# Redesigning a nanobody against a Treponema pyridoxamine 5'-phosphate oxidase family protein

The target is a pyridoxamine 5'-phosphate oxidase family protein from Treponema.

Target sequence: MAWTQEKALTYAEEAQSAILVTVTEGGLPEVRHVGGYGIVTSEKGAIFYLNTGKDSAKVAQIARNPSVSLIFQHGHQDGLKNVTLYGKARLAAEEERPEAEAAIHKRRPQAVFDDTKVIVKVQVEKIKVLDFSEEVKVQEIKL

Starting nanobody, numbered sequentially along the chain: DVQLVESGGGLVQPGGSLRLSCAASESIFKGYSAAWYRQGPGEQRELVAVISSRGYPWYADSVKGRFTISRDNAKNMVYLLMSNLRPEDTAVYYCNRPGYKPWGQGTQVTVSS

Here is the predicted structure of the unmutated complex.
């Protein structure tokens, strides 16, 4: 069965963590694990929100180059499948913060939203699904 | 020792209205979002509404259009105006800052004919 957009985004929401890829000033990809995130889906697409340190390298890199990707996994046994989200990142506007906090809190009820943190918003533009258990092993979904 | 005190709950008929108030003994909401949660019998506590420090709100789908969250930063107060109440809104209501660990005792809202 082909993966739907809903299935792929649920898989990402249920993952323990994600790997976020940003672009450095020199044009190199930089990666790290992130866990303090939430996902919002609507008729207008999908949004990934991340609570992260305001002085972190990733925040500075996103300010210079908004292109990001995120890969999600459910642990060691999930090596036969993954979901990758592609999109553009920026800081969430003040009016977007309540939605972001609710989405992140759904996954991490103990998340702290103090003044050392910022919320990054990723507008998802494409989803790539790899699943070796399917007849069609690679699927792409444009949003 | 910070205390959160919820008030304004009670027994109302379906379609009725209530206004909940939340007071904190310290300025825990200054610069932060404030939120209302609820917990029905045998249920997990769920997020109902959030309001940013600058007054932007968010509502759970189950209450959107019926509930209004507001805040008074000068008084360190948070409010929840509940309208068109339904039996499924019956719960203990709690206020807090998302991620803050101490909880108040809550205020009971019961919607029954």
């Amino acid at each position: 069965m082909a993966w739907t957009q809903e299935k792929a985004l649920t898989y990402a929401e249920e993952a323990q963590s994600a790997i976020l890829v940003t672009v450095t000033e020199g044009g190199l990809p930089e990666v790290r694990h992130v866990g303090g995130y939430g996902i919002v889906t609507s008729e207008k697409g999908a949004i990934f929100y991340l609570n992260t340190g305001k002085d972190s390298a990733k925040v500075a890199q996103i300010a210079r180059n908004p292109s990001v990707s995120l890969i999600f996994q459910h642990g060691h046994q999930d090596g036969l499948k993954n979901v990758t989200l592609y999109g553009k990142a920026r800081l969430a506007a003040e009016e977007e913060r309540p939605e972001a906090e609710a989405a992140i809190h759904k996954r991490r009820p103990q998340a702290v939203f103090d003044d050392t943190k910022v919320i990054v918003k990723v507008q998802v533009e494409k989803i790539k699904v790899l699943d070796f258990s399917e007849e069609v092993k690679v699927q792409e979904i444009k949003l | 020792d910070v205390q959160l005190v919820e008030s304004g709950g009670g027994l109302v008929q379906p379609g009725g209205s209530l206004r909940l108030s939340c007071a904190a003994s310290e300025s825990i909401f200054k610069g932060y979002s404030a939120a209302w949660y609820r917990q029905g019998p045998g249920e997990q506590r769920e997020l109902v509404a959030v309001i940013s420090s600058r007054g932007y709100p968010w509502y759970a789908d189950s209450v959107k259009g019926r509930f209004t969250i507001s805040r008074d930063n000068a008084k360190n107060m948070v409010y929840l105006l509940m309208s068109n109440l339904r039996p499924e809104d019956t719960a203990v209501y709690y206020c807090n800052r998302p991620g803050y660990k101490p909880w108040g005792q809550g205020t009971q809202v019961t919607v029954s004919s």

The structures here are computed, and each outcome is a predicted change in binding, not one measured at the bench; whether any of these designs really binds is unknown.

1. The first mutant carries S33R, which puts a long, positively charged side chain in place of a small polar one in CDR1. For binding to the target, S33R is predicted to be strongly detrimental. In the starting design, Ser33 forms a hydrogen bond with the target's Glu101. With arginine there, the model no longer settles on a reliable way for the two proteins to dock. Opposite charges might have been expected to help, so the likelier problem is bulk: arginine is probably too large for this spot. The starting design remains the best so far.

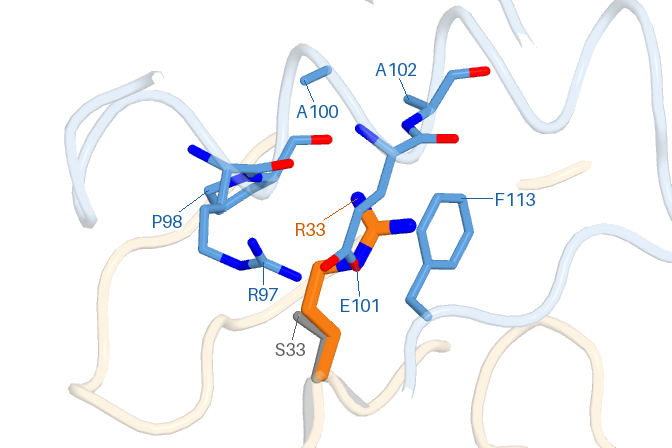
Close-up of S33R, laid onto the earlier design's pose, with the old side chain in gray, the new one in orange and target residues including Glu101, Ala102 and Phe113 in blue. In every panel, a dashed line is a polar contact in that particular model; the text follows the consensus of the predictions, so the two can differ.

2. The next mutant combines two swaps, Y56L in CDR2 and P98A in CDR3. If I had to sum up Y56L with P98A in a word, it'd be "worse", and by a wide margin in the predictions. Before the change, Tyr56 lies against the target's Glu94, Glu95 and Pro98, while the binder's own Pro98 touches the target's Phe113. Afterwards, no dependable docked arrangement is predicted. Both swaps remove contact surface, and leucine also lacks tyrosine's ring and hydroxyl, but this pair cannot tell us which loss matters more. Neither swap is kept.

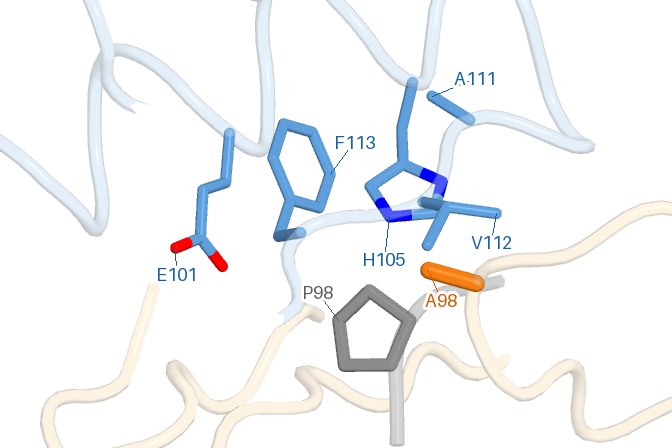
Close-up of P98A, with the target's Glu101, His105, Ala111, Val112 and Phe113 drawn.

3. This mutant has a single swap, Y56I, trading an aromatic side chain in CDR2 for a branched aliphatic one. If Y56I is introduced into the binder, binding to the target is predicted to weaken greatly. Tyr56 normally covers Glu94, Glu95 and Pro98 on a target helix, and with isoleucine the predicted complex loses its definition. Isoleucine is greasy but has neither a ring nor a polar group, so it is probably a poor partner for a surface that mixes two acids with a proline. Tyr56 stays in the best design so far.

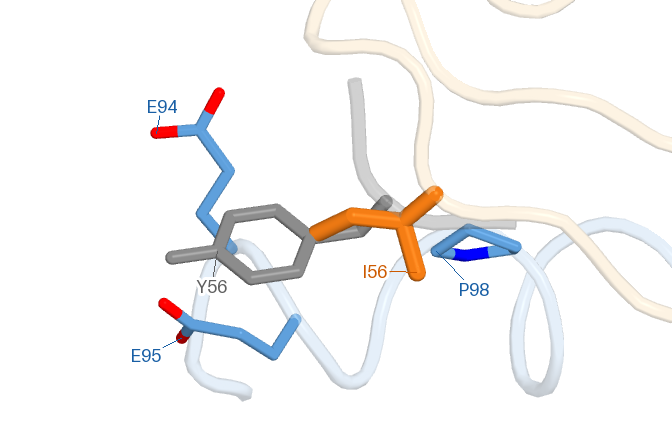
Close-up of Y56I, with the target's Glu94, Glu95 and Pro98 drawn.

4. Here the swap is V50F, which enlarges a hydrophobic side chain in CDR2. In terms of binding the target, V50F presumably makes the binder far inferior to the best design so far. Val50 rests against the target's Pro98 in the starting design; once phenylalanine takes its place, the prediction offers no trustworthy interface. The hydrophobic character is preserved, so the added size is the natural suspect: the space around position 50 is probably too tight for an aromatic ring. Val50 is retained.

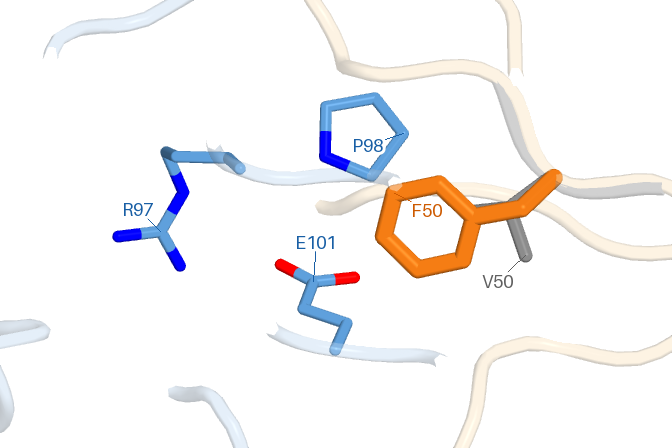
Close-up of V50F, laid onto the earlier design's pose, with the target's Arg97, Pro98 and Glu101 drawn.

5. The mutant now carries W58T, replacing the largest natural side chain with a small polar one at the end of CDR2. Annotation for W58T: strongly affinity-reducing, as predicted. Trp58 spreads over the target's Pro98, Glu99 and Ala102, and with threonine the model cannot place the binder with any certainty. Threonine is far too small to cover the same three residues, which is probably reason enough for the loss. The best design so far keeps Trp58.

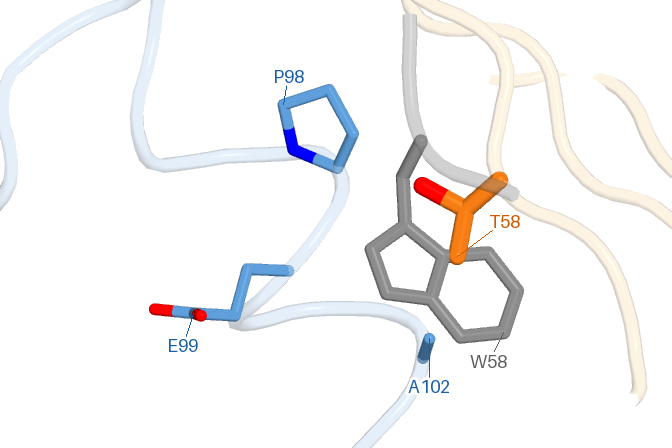
Close-up of W58T, with the target's Pro98, Glu99 and Ala102 drawn.

6. The swap in this mutant is S53D, which introduces a negative charge in CDR2. For binding to the target, S53D is predicted to be beneficial. The contacts make this a puzzle. Ser53 only grazes the target's Glu94, and Asp53 has no lasting contact with the target at all. Nearby, Ser52 loses its hydrogen bond to Glu94, while Tyr37, in the framework, gains one to the target's His105. That new bond may contribute, but the contacts do not clearly account for the gain. S53D is carried forward, and the design containing it becomes the best so far.

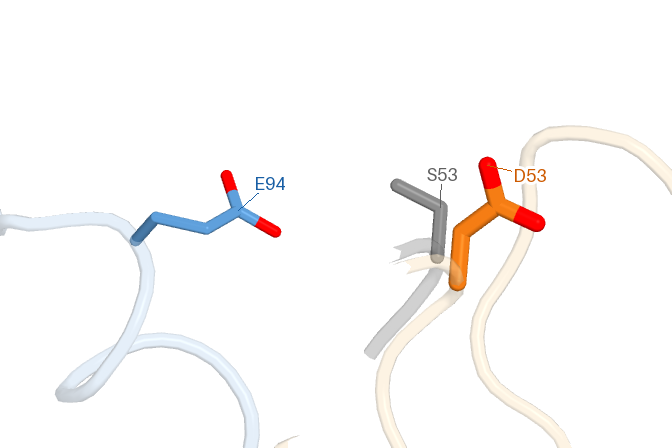
Close-up of S53D, with the target's Glu94 drawn.

7. Two swaps arrive together in this mutant: P57G in CDR2 and G99V in CDR3. If I had to sum up P57G with G99V in a word, it'd be "worse", again by a large predicted margin. Pro57 has only slight contact with the target's Pro98, and Gly99 only brushes His105, Pro109, Gln110 and Ala111. Even so, the combined change leaves no well-defined complex in the model. Glycine may loosen one loop and valine may crowd the other, but the two effects cannot be separated here. Both original residues stay.

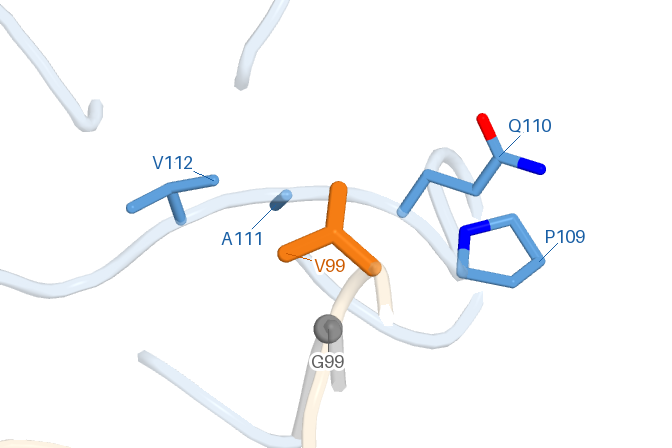
Close-up of G99V, with the target's Pro109, Gln110, Ala111 and Val112 drawn.

8. This mutant tests W58Y, a swap from one aromatic residue to a smaller one. If W58Y is introduced into the binder, binding to the target is predicted to weaken greatly. Trp58 covers Pro98, Glu99 and Ala102 on the target; with tyrosine, the docked arrangement becomes unreliable, as it does with threonine. Aromaticity alone is therefore not enough in these predictions. Tryptophan's greater surface is probably what the position depends on. Trp58 remains in the best design so far.

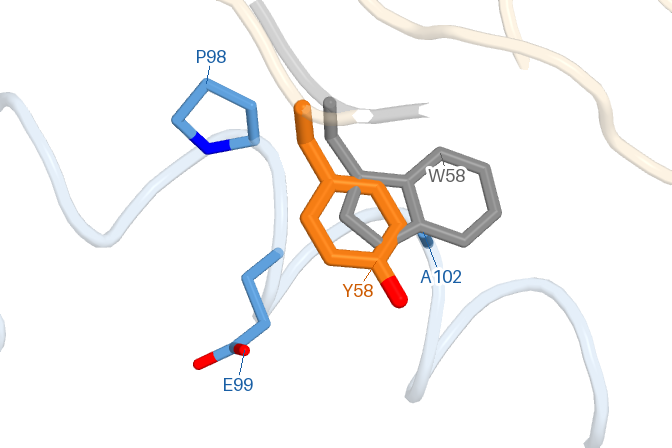
Close-up of W58Y, with the target's Pro98, Glu99 and Ala102 drawn.

9. In CDR1, the swap is Y32K, aromatic to positively charged. In terms of binding the target, Y32K presumably makes the binder roughly on par with the best design so far. Tyr32 lies against the target's Phe113 and Asp114. Lys32 makes only light contact with those two and with Asp115. Losing the ring's contact with Phe113 should cost something, and lysine's positive charge near two aspartates may repay it. With no predicted advantage, the swap is not adopted, and Tyr32 stays.

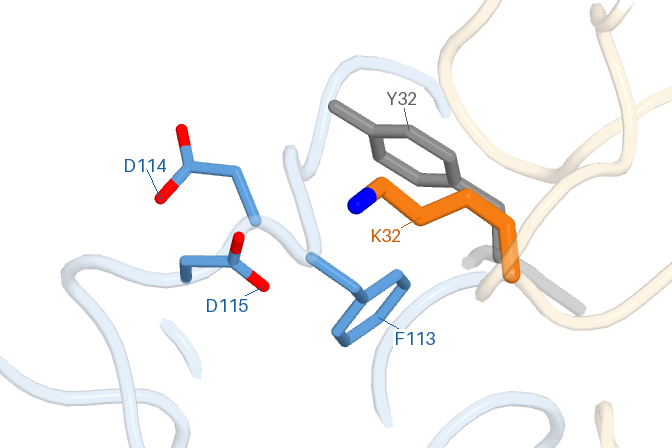
Close-up of Y32K, with the target's Phe113, Asp114 and Asp115 drawn.

10. The mutant here contains S52K, a long, charged side chain replacing a small one in CDR2. Annotation for S52K: strongly affinity-reducing, as predicted. In the best design so far, Ser52 has just a light touch on the target's Pro98, having already lost its bond to Glu94. Lysine nevertheless leaves the model without a dependable interface. Its charge could in principle suit the nearby glutamate, so size is the more plausible obstacle. Ser52 is kept.

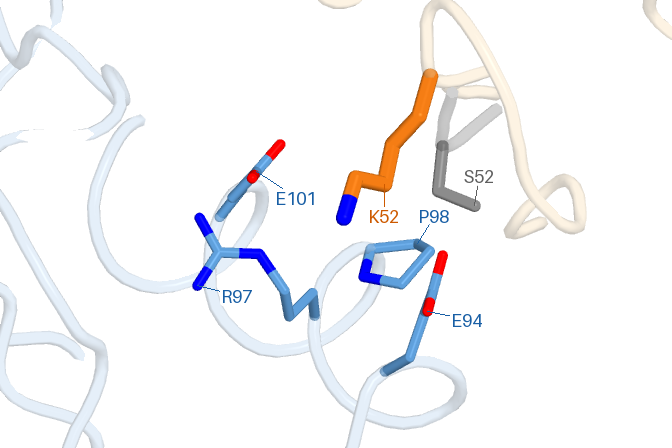
Close-up of S52K, with the target's Glu94, Arg97, Pro98 and Glu101 drawn.

11. This mutant pairs Y32T in CDR1 with Y56E in CDR2. For binding to the target, Y32T with Y56E is predicted to be strongly detrimental. Tyr32 had been touching Phe113 and Asp114, and Tyr56 had been lying on Glu94, Glu95 and Pro98; with both rings gone, no convincing complex is predicted. Glutamate at position 56 would bring a negative charge towards two target glutamates, a likely source of repulsion, although the pair leaves the share of each swap unsettled. Both tyrosines are retained.

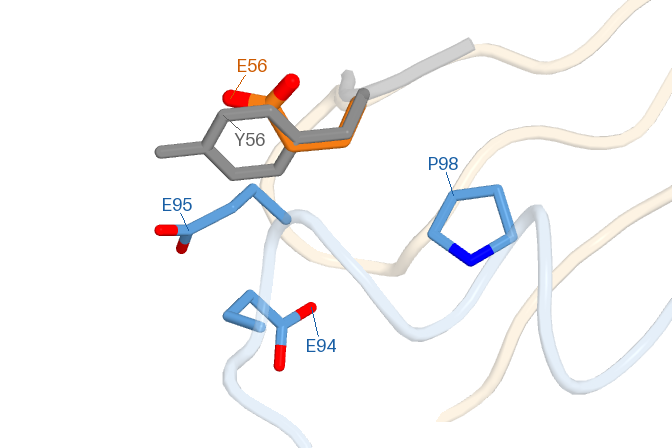
Close-up of Y56E, with the target's Glu94, Glu95 and Pro98 drawn.

12. The swap is S33G, which strips the side chain from position 33. If I had to sum up S33G in a word, it'd be "worse", and the predicted drop is large. Ser33 bonds to the target's Glu101, and glycine has no side chain with which to replace that interaction. The model loses its grip on how the partners fit together. Glycine can also make a loop more flexible, but the missing hydroxyl is the simplest explanation. Ser33 stays in the best design so far.

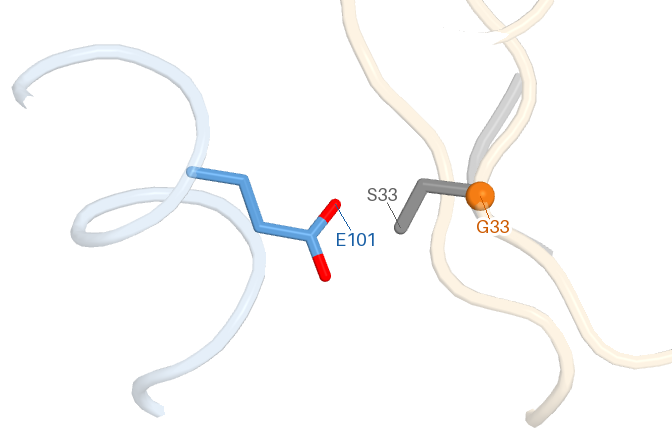
Close-up of S33G, with the target's Glu101 drawn.

13. Next comes V50A, a swap that shortens the hydrophobic side chain at position 50. If V50A is introduced into the binder, binding to the target is predicted to weaken greatly. Val50 sits against the target's Pro98, and alanine leaves the predicted docking unsettled. Alanine is still hydrophobic, but it probably fills too little of the space beside that proline. Since phenylalanine fails here too, the position appears sensitive to size in both directions. Val50 is kept.

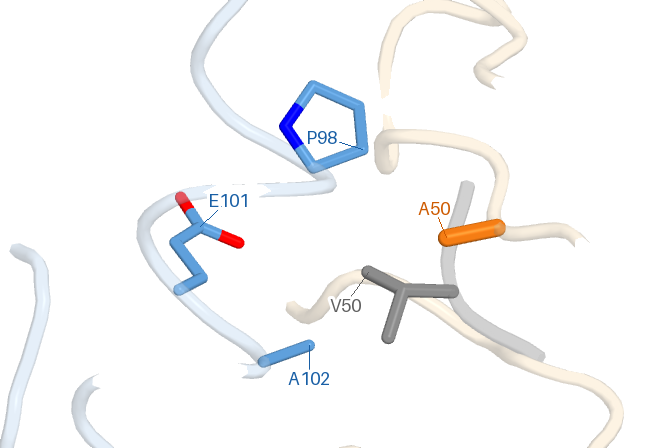
Close-up of V50A, with the target's Pro98, Glu101 and Ala102 drawn.

14. This mutant carries Y56R, placing a positive charge at position 56. In terms of binding the target, Y56R presumably makes the binder far inferior to the best design so far. Arginine might look attractive opposite Glu94 and Glu95, yet the model finds no secure arrangement once Tyr56 is gone. Opposite charge evidently does not make up for the lost tyrosine in these predictions, perhaps because the aromatic ring matters beside the target's Pro98. Tyr56 remains.

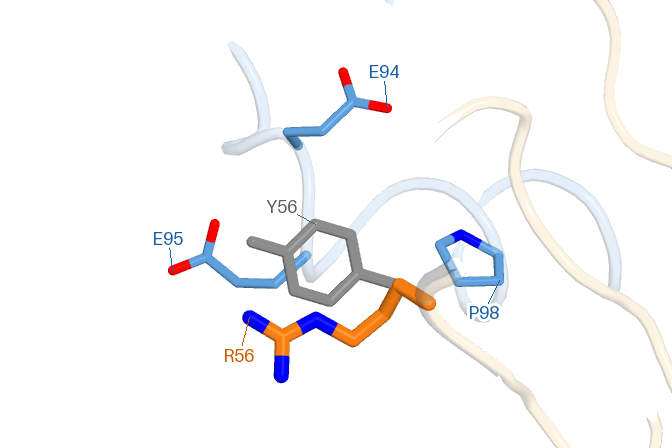
Close-up of Y56R, laid onto the earlier design's pose, with the target's Glu94, Glu95 and Pro98 drawn.

15. The swap is R54K, one positively charged residue for another in CDR2. Annotation for R54K: affinity-enhancing, as predicted. Arg54 lies against the target's Glu94, and Lys54 does the same, so the listed contacts do not explain the improvement. What can be said is that the positive charge beside an acidic residue is preserved. R54K joins S53D in the best design so far.

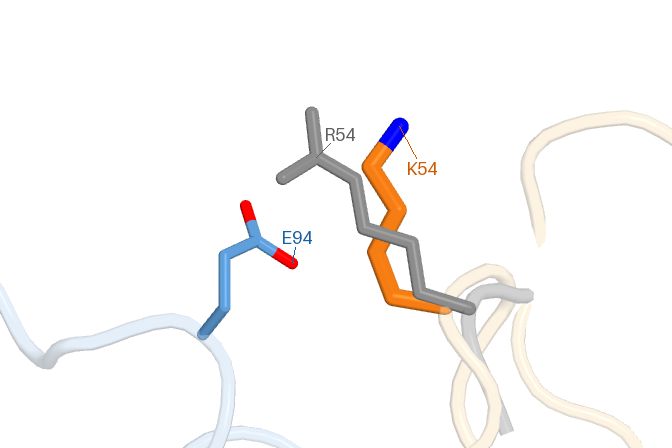
Close-up of R54K, with the target's Glu94 drawn.

16. Position 33 changes again, this time through S33E, which adds both length and negative charge. For binding to the target, S33E is predicted to be strongly detrimental. Ser33's hydrogen bond to Glu101 is the contact at stake, and with glutamate the model has no reliable complex to show. Two negative charges facing each other probably repel, and the longer side chain may not fit either. Ser33 is retained.

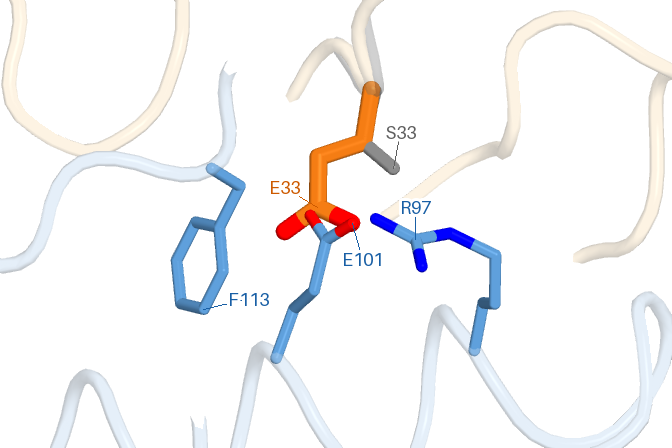
Close-up of S33E, laid onto the earlier design's pose, with the target's Arg97, Glu101 and Phe113 drawn.

17. This mutant joins V50I in CDR2 with P98L in CDR3. If I had to sum up V50I with P98L in a word, it'd be "better", and the predicted gain is large. Val50 touches only the target's Pro98, whereas Ile50 also reaches Glu101 and Ala102. The binder's Pro98 touches His105 and Phe113; Leu98 keeps both and adds Glu101. The larger aliphatic side chains probably bury more surface, though nothing here divides the credit between them. Both swaps are carried forward.

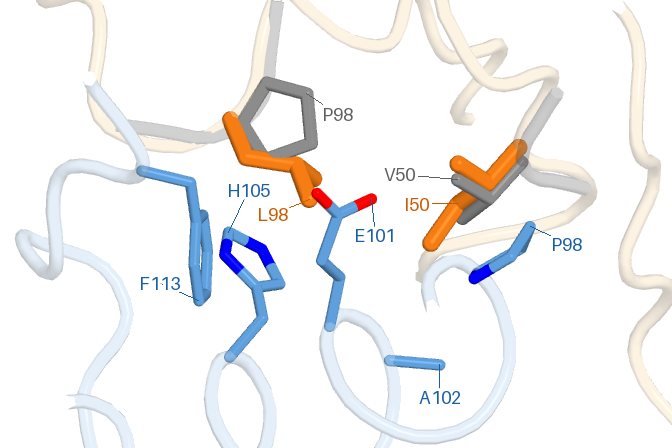
Close-up of V50I and P98L, with the target's Pro98, Glu101, Ala102, His105 and Phe113 drawn.

The overall best design is this last one, combining S53D, R54K, V50I and P98L, and it is predicted to bind far better than the starting nanobody.

Final design: DVQLVESGGGLVQPGGSLRLSCAASESIFKGYSAAWYRQGPGEQRELVAIISDKGYPWYADSVKGRFTISRDNAKNMVYLLMSNLRPEDTAVYYCNRLGYKPWGQGTQVTVSS

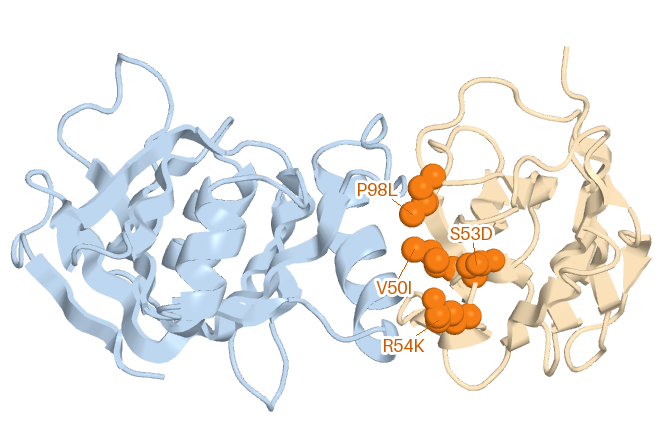
The whole final complex, with the target in pale blue, the binder in pale orange and the side chains that differ from the start shown as orange spheres.

What does this target want from a binder? The predictions favor a CDR2 that lies along the helix containing Glu94, Pro98 and Ala102. Position 58 calls for tryptophan, as neither tyrosine nor threonine suffices. Position 56 calls for tyrosine: isoleucine and arginine each fail alone, and leucine and glutamate fail in pairs. Position 50 favors a mid-sized, branched aliphatic residue, with alanine too small and phenylalanine too large; isoleucine looks promising but was tried only alongside P98L. Position 54 suits a positive charge near Glu94, with lysine preferred to arginine.

In CDR1, position 33 wants a small side chain that can hydrogen bond to Glu101, so glycine, arginine and glutamate are best avoided. Position 32 is more tolerant, accepting tyrosine or lysine near Phe113 and the aspartates. In CDR3, leucine at position 98 seems to suit the surface formed by Glu101, His105 and Phe113, with the same caution about its partner swap. Lysine at position 52 is best avoided, as is the pairing of P57G with G99V. Aspartate at position 53 is favored, for reasons the contacts leave open.